Substitutions in a minibinder against a CdiI C-terminal domain-containing protein

The target is a CdiI C-terminal domain-containing protein from Actinomycetes.

Target sequence, possibly a single domain of the protein: MDLIFWTVADYSRSWERALRELEASDNSTSCLISSITDPETANFIFCWPIYREGESVHVQNSIIFLDGLEEEFNPQEPWRYVEARSLVDEDGNQISEWSTTVSEVRRFRESIGGQ

Starting minibinder sequence: QSLIEKLLELLALFLKSEDVSEFGKKILLQTIAQIFLAVVIGENQEFLEKAGYKVELVSISLEDNGLMFEWEVKDENGEVVETIKAFIKLDDDN

In silico complex, binder last:
Amino acid sequence: MDLIFWTVADYSRSWERALRELEASDNSTSCLISSITDPETANFIFCWPIYREGESVHVQNSIIFLDGLEEEFNPQEPWRYVEARSLVDEDGNQISEWSTTVSEVRRFRESIGGQ
Amino acid sequence: QSLIEKLLELLALFLKSEDVSEFGKKILLQTIAQIFLAVVIGENQEFLEKAGYKVELVSISLEDNGLMFEWEVKDENGEVVETIKAFIKLDDDN
């Protein structure tokens, strides 16, 4: 986690917004930015894609390559850059993920943010 | 470093808290793991990923009042070419 461009409070606000996006529907995709440097000069950022399927939530680890984007990166809406959930990568290797529930995600979001 | 010490103190408090969800605890562990990986390999993680290598957290285990983190660097065939380990002491004294 880089703390030069964003403070801890910036990450916390970004995470609260991303988790609200996840709660918006029963089947949704969001992502937590786990490390960001200045997107005007950075080549990539680190994130944790989050996939909701009903009450189940799946979390992966990924990188957003900024030099491949057709538009300017918007850190306020990082979920726009996340690919659909897959259990295998382009080389056929398993993608690591862990699972939790919407209830546990909501408890965390409420603990870091206000209504 | 001072920042790392603050993060470890926060982690120790959250791991013991009944108010922190299991999701929150895992996110904190992943945050600490990512910080220590960056300390060990620096900016080389980004270079490795662009070159087709994958750095994957494969284990978090409790050892002697601390956490052992283990990562594997895999090539494009899924073969492990490197193992990275870091130990974090969870100290609860003042």

All structures and binding effects described here are predicted by computation, not measured in a laboratory.

The first trial makes E76A in the starting design, which serves as the parent, or best design so far. The binder's loop residue Glu76 has a backbone hydrogen bond to target Asn93. What, is the predicted effect on binding? Negligible, so the parent stays. Ala76 makes the same bond, which presumably needs no particular side chain.

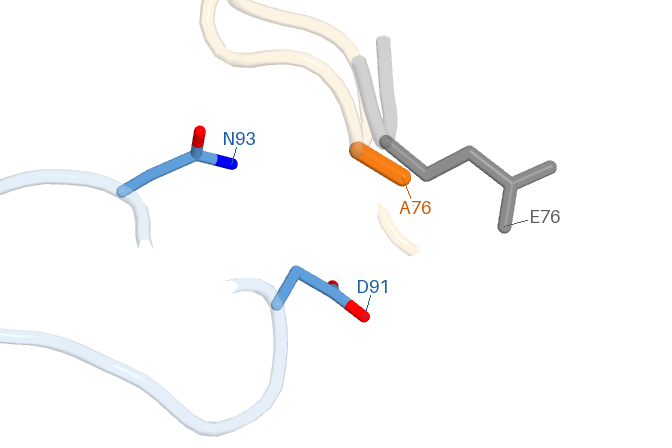
E76A beside target Asp91 and Asn93, with the old side chain in gray, the new one in orange and target residues in blue. The close-ups each come from a single predicted structure, whose polar contacts are dashed; the text goes by what most predictions agree on, which may be fewer bonds.

I27W/Q30E alters the binder's second helix, where Ile27 rests against target Trp15, Leu32, Trp48 and Trp98, and Gln30 touches target Trp48 and hydrogen-bonds to Trp98. Does the pair raise predicted binding? It doesn't; it lowers it sharply. The variant cannot be placed reliably on the target. An indole may be too bulky here, or a carboxylate poorly solvated among tryptophans, but the trial cannot separate the two.

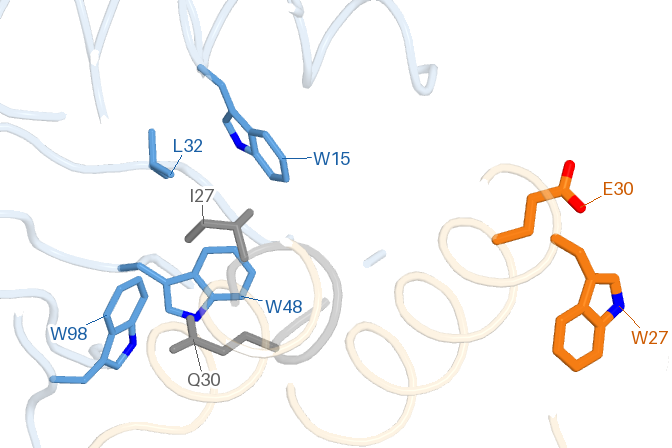
I27W/Q30E overlaid on the parent's pose, with target Trp15, Leu32, Trp48 and Trp98.

F23Q replaces a ring on the binder's second helix that nestles among target Leu19, Ile50, Trp98, Thr100, Glu104, Val105 and Phe108. How does the variant's predicted affinity compare with the parent's? It falls far short. No dependable bound arrangement emerges, probably because a flexible, polar amide is a poor filling for this largely hydrophobic pocket.

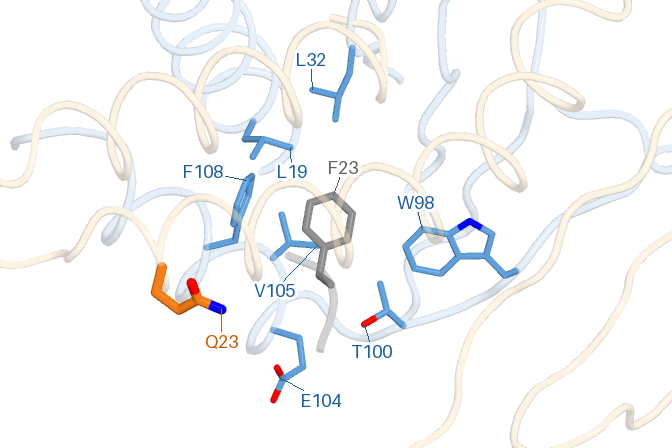
F23Q overlaid on the parent's pose, with target Leu19, Trp98, Val105 and Phe108.

F14Y/S17Q changes the binder's first helix and the loop after it, where neither Phe14 nor Ser17 touches the target consistently. Which word describes the predicted binding consequence? Improvement, and the variant becomes the parent. Tyr14 lies against target Phe108, while Gln17 finds no lasting partner. Binder Ser21 gains a hydrogen bond to target Glu104 and contact with Phe108, and binder Leu10 reaches target Val8, although some packing is lost elsewhere. Better enclosure of Phe108 may explain the gain, but neither substitution can be credited alone.

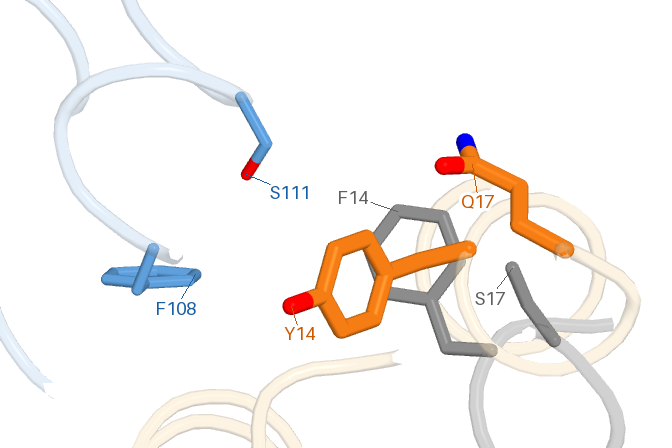
F14Y/S17Q beside target Phe108 and Ser111.

F23H/Q34R changes the binder's pocket-filling Phe23 together with Gln34, farther along the same helix, which hydrogen-bonds to target Ser34 and touches Phe46 and Trp48. Is binding predicted to rise? It isn't; it drops steeply. The modelled complex is too uncertain to read. Histidine may be too small and polar for the pocket, though the long, charged arginine could also contribute.

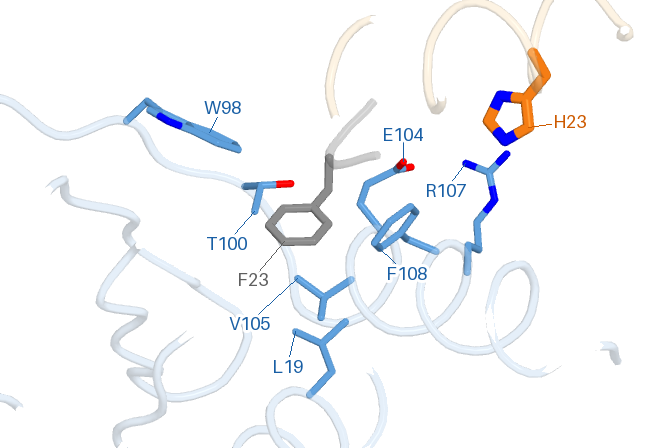
F23H overlaid on the parent's pose, with target Leu19, Trp98, Glu104 and Phe108.

L3E puts a charge in the binder's first helix, where Leu3 touches the target's own Leu3. How does expected affinity compare with the parent's? It matches closely, and the parent is retained. Glu3 now meets target Thr7 and hydrogen-bonds to the backbone of target Val8. These contacts may compensate for the lost hydrophobic one.

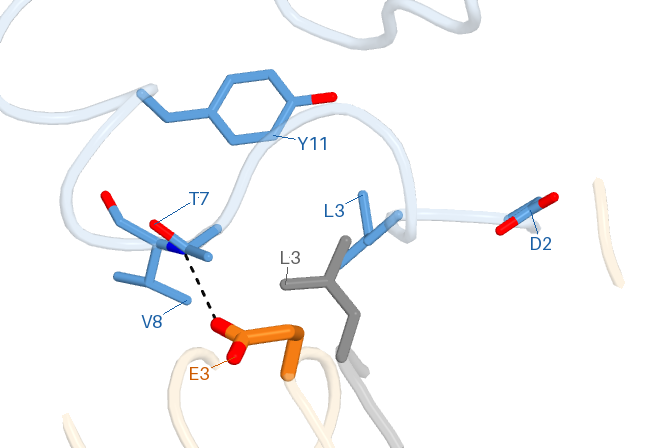
L3E near target Leu3, Thr7 and Val8.

Q30H/E46D changes binder Gln30, the hydrogen-bond partner of target Trp98, and Glu46 in the binder's third helix, which bonds to target Asn43 and touches Phe44. What is the predicted binding consequence? Decline. His30 still lies against target Trp48 and Trp98, and Asp46 against Phe44, but both hydrogen bonds vanish. The rigid ring and shorter acid probably misplace their polar atoms, and either loss could matter.

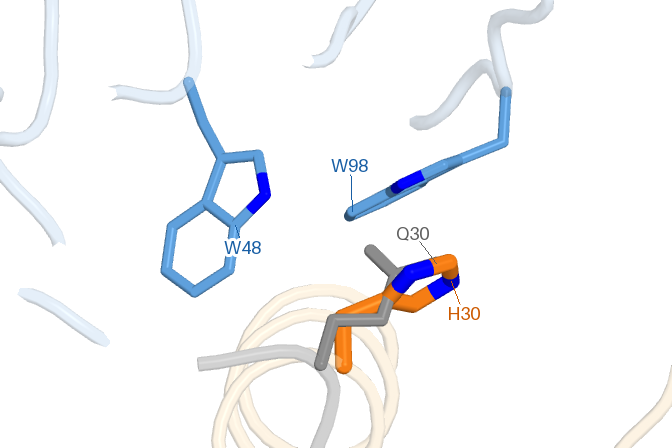
Q30H beside target Trp48 and Trp98.

K54S removes a lysine on the binder's first strand that forms a salt bridge with target Asp89. Does it raise modelled binding? It doesn't; binding is about flat, and the parent stays. Ser54 has no stable contact with the target. The bridge seems to contribute little, as often happens when water competes for both charges.

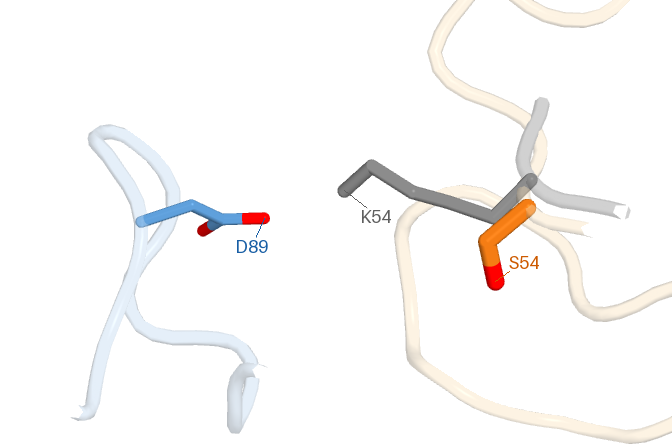
K54S near target Asp89.

F23Y adds a hydroxyl to the binder ring lodged among target Leu19, Trp98, Val105 and Phe108. How does the variant stand against the parent in predicted affinity? It falls far below it. No trustworthy pose is found. Since only the hydroxyl differs, the likely lesson is that the pocket lacks either room or a hydrogen-bond partner at the ring's tip.

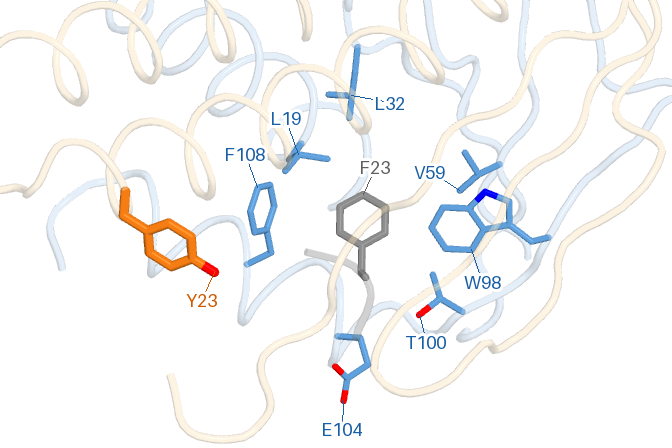
F23Y overlaid on the parent's pose, with target Leu19, Leu32, Val59 and Phe108.

Y14W/K26E enlarges binder Tyr14, which touches target Phe108, and reverses the charge of second-helix Lys26, which lies along target Trp98. What word sums up the expected change in binding? Decline. Trp14 trades target Phe108 for Trp15, while Glu26 still touches Trp98. Leaving Phe108 may be costly, and an aromatic face generally suits a cation better than an anion, but the effects are not isolated.

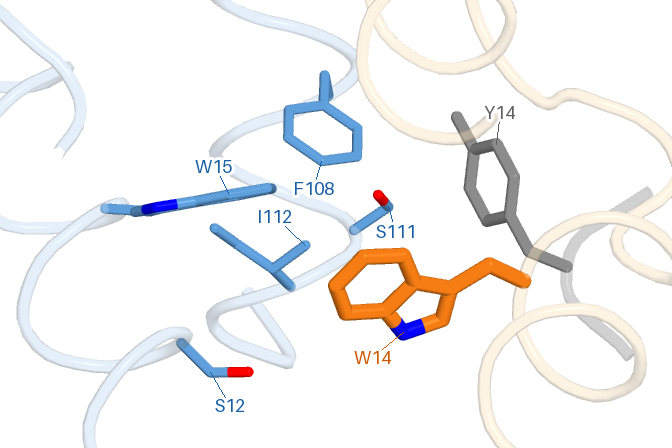
Y14W near target Trp15, Phe108 and Ser111.

L3V shortens the binder's first-helix leucine that touches target Leu3. Does it raise predicted binding? It does, and this variant is the new parent. Val3 still meets target Leu3, while binder Asp19 loses a backbone hydrogen bond to target Arg107 and binder Thr31 parts from target Trp15. These contacts do not explain the gain.

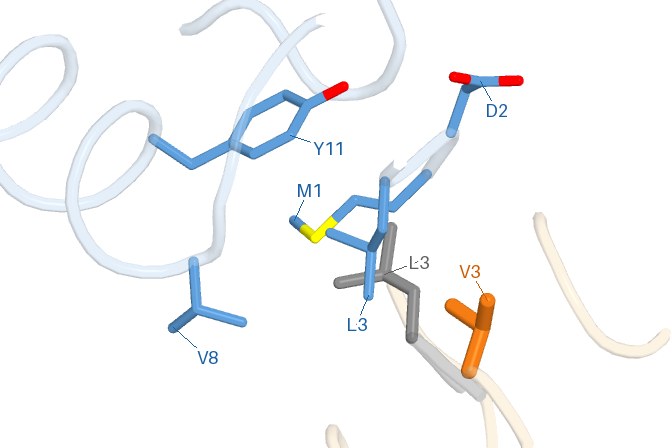
L3V near target Met1, Leu3 and Val8.

I27L swaps binder Ile27, now against target Trp15, Leu32, Trp48 and Phe108, for its isomer. How does computed affinity compare with the parent's? It falls far short. Leu27 keeps the same neighbours, but binder Asp19 loses its salt bridge to target Arg107, and binder Leu7 and Leu10 lose target Met1 and Val8. Moving the side chain's branch point may shift how the whole binder sits.

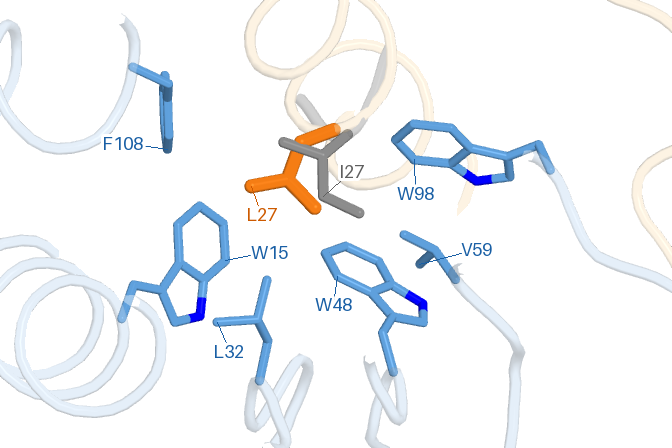
I27L among target Trp15, Leu32, Trp48 and Phe108.

L10G/F23Y removes the binder's first-helix side chain that touches target Val8 and adds a hydroxyl to its pocket-bound Phe23. What is predicted for binding? Decline, and a large one. The binder has no reliable placement. F23Y was very damaging alone and may suffice here, so any cost of glycine, which tends to loosen helices, is hidden.

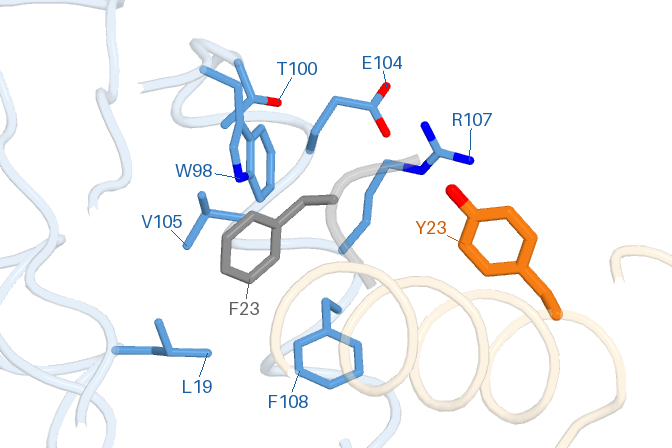
F23Y overlaid on the parent's pose, with target Leu19, Trp98, Val105 and Phe108.

D19N/L28E neutralizes the binder's loop residue Asp19, salt-bridged to target Arg107, and puts a charge in place of second-helix Leu28, which touches target Phe108. Does expected binding increase? It doesn't; it falls greatly. Asn19 makes only a backbone hydrogen bond to Arg107, Glu28 merely grazes target Trp15 and Phe108, and the binder's first helix loses packing. Both the missing ion pair and an acid beside aromatic rings are plausible causes.

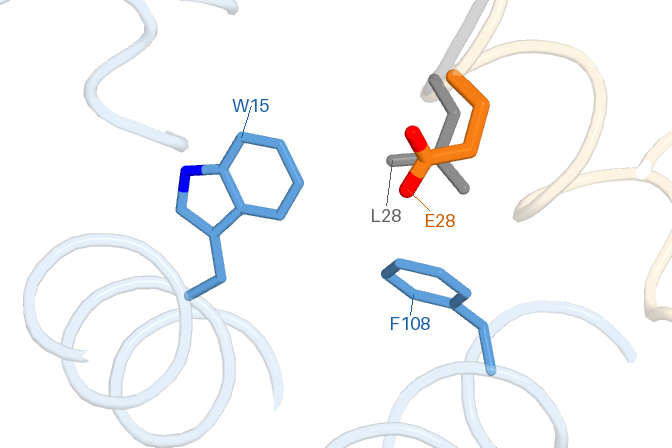
L28E beside target Trp15 and Phe108.

Q17N/E56Y changes binder Gln17, which brushes target Ser111 from its loop, and first-strand Glu56, which hydrogen-bonds to target Ser96. Where does predicted affinity stand relative to the parent's? Far below it. Asn17 has no steady partner, and Tyr56 only skims Ser96. Binder Leu7, Leu10 and Tyr14 also lose their hold on target Met1, Val8 and Phe108. The lost bond and looser helix may both count, though the size of the drop is hard to explain.

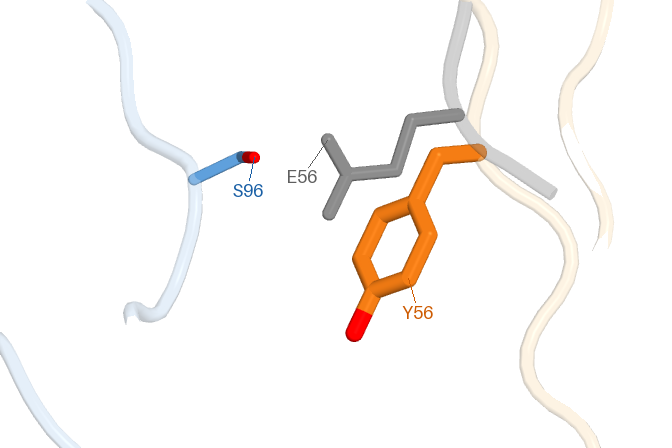
E56Y beside target Ser96.

E49V replaces Glu49 in the binder's third helix, which has no consistent target contact in the parent. Which word fits the predicted effect on binding? Improvement, by a wide margin, and the variant becomes the parent. Val49 settles against target Phe44, Phe46, Ile63 and Phe65. A compact nonpolar side chain can probably cover this hydrophobic patch without the cost of stripping water from a charge. Among other shifts, binder Phe23 regains target Ile50, while binder Gln34 loses its bond to target Ser34.

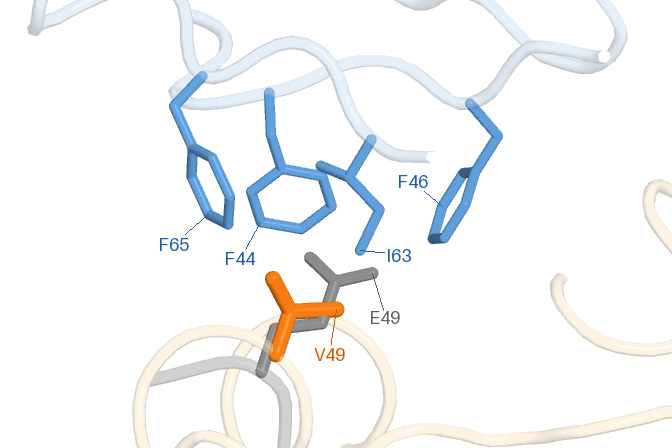
E49V with the earlier binder overlaid on the variant's pose, beside target Phe44, Phe46, Ile63 and Phe65.

Q1S/I27L changes the binder's terminal Gln1, which has no regular partner, and Ile27, still against target Trp15, Leu32, Trp48 and Phe108. Does the pair strengthen modelled binding? It doesn't; it weakens it. Ser1 stays free and Leu27 keeps those neighbours, but binder Leu28 loses target Phe108. Given its earlier effect alone, I27L is the likelier cause.

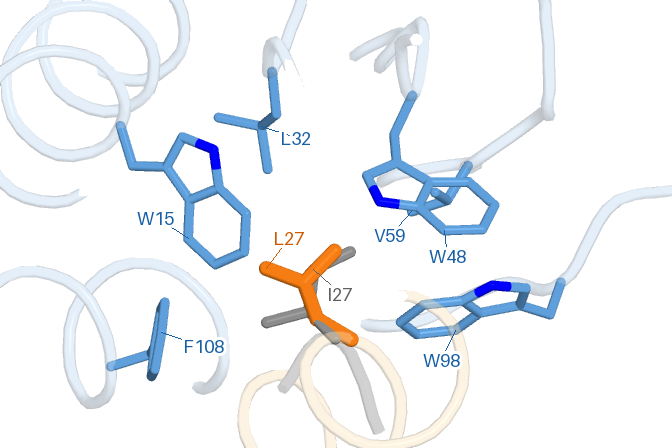
I27L with target Trp15, Leu32, Trp48 and Phe108.

E76K reverses the charge of the binder loop residue whose backbone bonds to target Asn93. How does predicted affinity compare with the parent's? It is nearly the same, so the substitution is not kept. Lys76 preserves the bond, as alanine did, again suggesting that the side chain matters little.

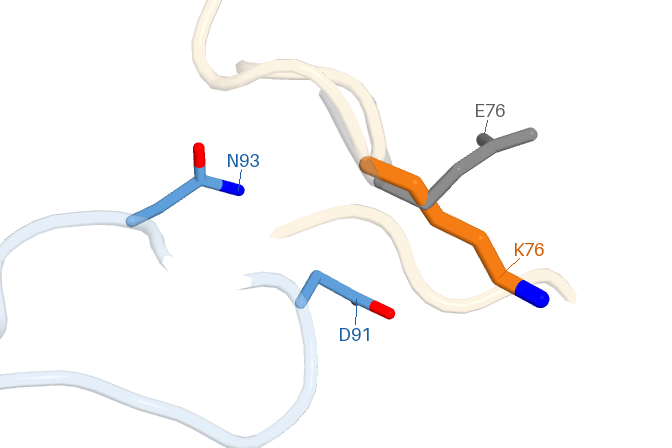
E76K near target Asp91 and Asn93.

A38E lengthens Ala38 in the binder's second helix, which makes no lasting contact with the target. What, is the expected effect on binding? Negligible, and the parent stays. Glu38 gains a hydrogen bond to target Ser35, while binder Lys50 loses contact with target Asn43. The new bond may only repay the cost of displacing water.

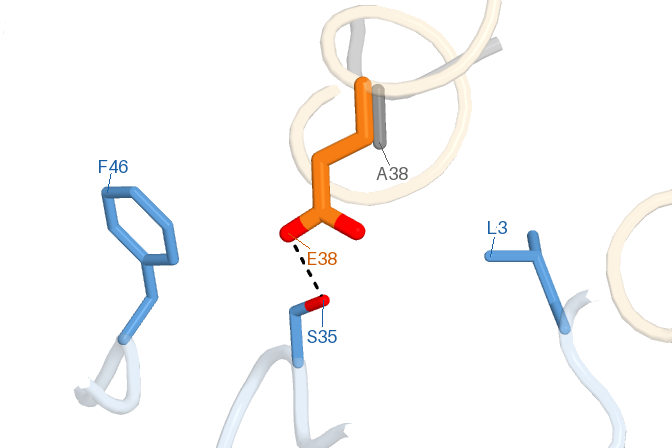
A38E near target Leu3, Ser35 and Phe46.

The best design overall carries L3V/F14Y/S17Q/E49V. It is predicted to bind far better than the starting design, and its interface is modelled with confidence.

Final minibinder sequence: QSVIEKLLELLALYLKQEDVSEFGKKILLQTIAQIFLAVVIGENQEFLVKAGYKVELVSISLEDNGLMFEWEVKDENGEVVETIKAFIKLDDDN

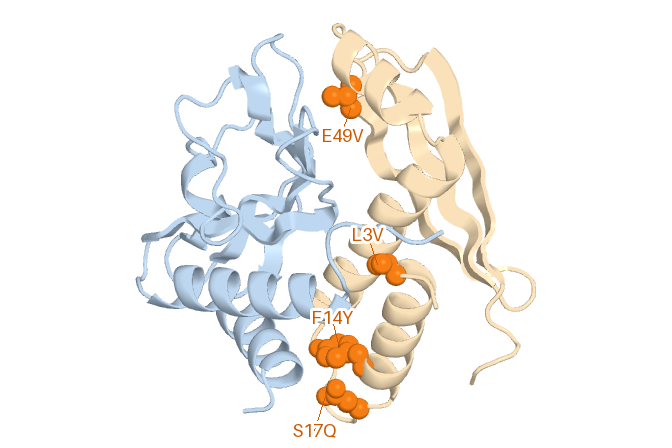
The final complex, with the target in pale blue, the binder in pale orange and side chains that differ from the start as orange spheres.

The predictions favor a binder whose second helix fits the target's hydrophobic surface precisely. Position 23 needs phenylalanine in the pocket around target Leu19, Trp98 and Phe108, where glutamine and even tyrosine fare badly. Position 27 prefers isoleucine, even over leucine, against target Trp15, Leu32 and Trp48. The largest gain comes from a nonpolar side chain, valine, at binder position 49, covering target Phe44, Phe46, Ile63 and Phe65. Valine is also favored at binder position 3, for unclear reasons.

Paired substitutions suggest, less firmly, keeping binder Tyr14 and Leu28 around target Phe108, binder Lys26 and Gln30 against target Trp98, and Gln17 in the binder's loop. They likewise support binder Asp19, Glu46 and Glu56 as partners for target Arg107, Asn43 and Ser96, respectively. The charge changes tried at binder positions 38, 54 and 76 make little predicted difference. What the predictions discourage most is added polarity or altered shape in the hydrophobic core of the interface.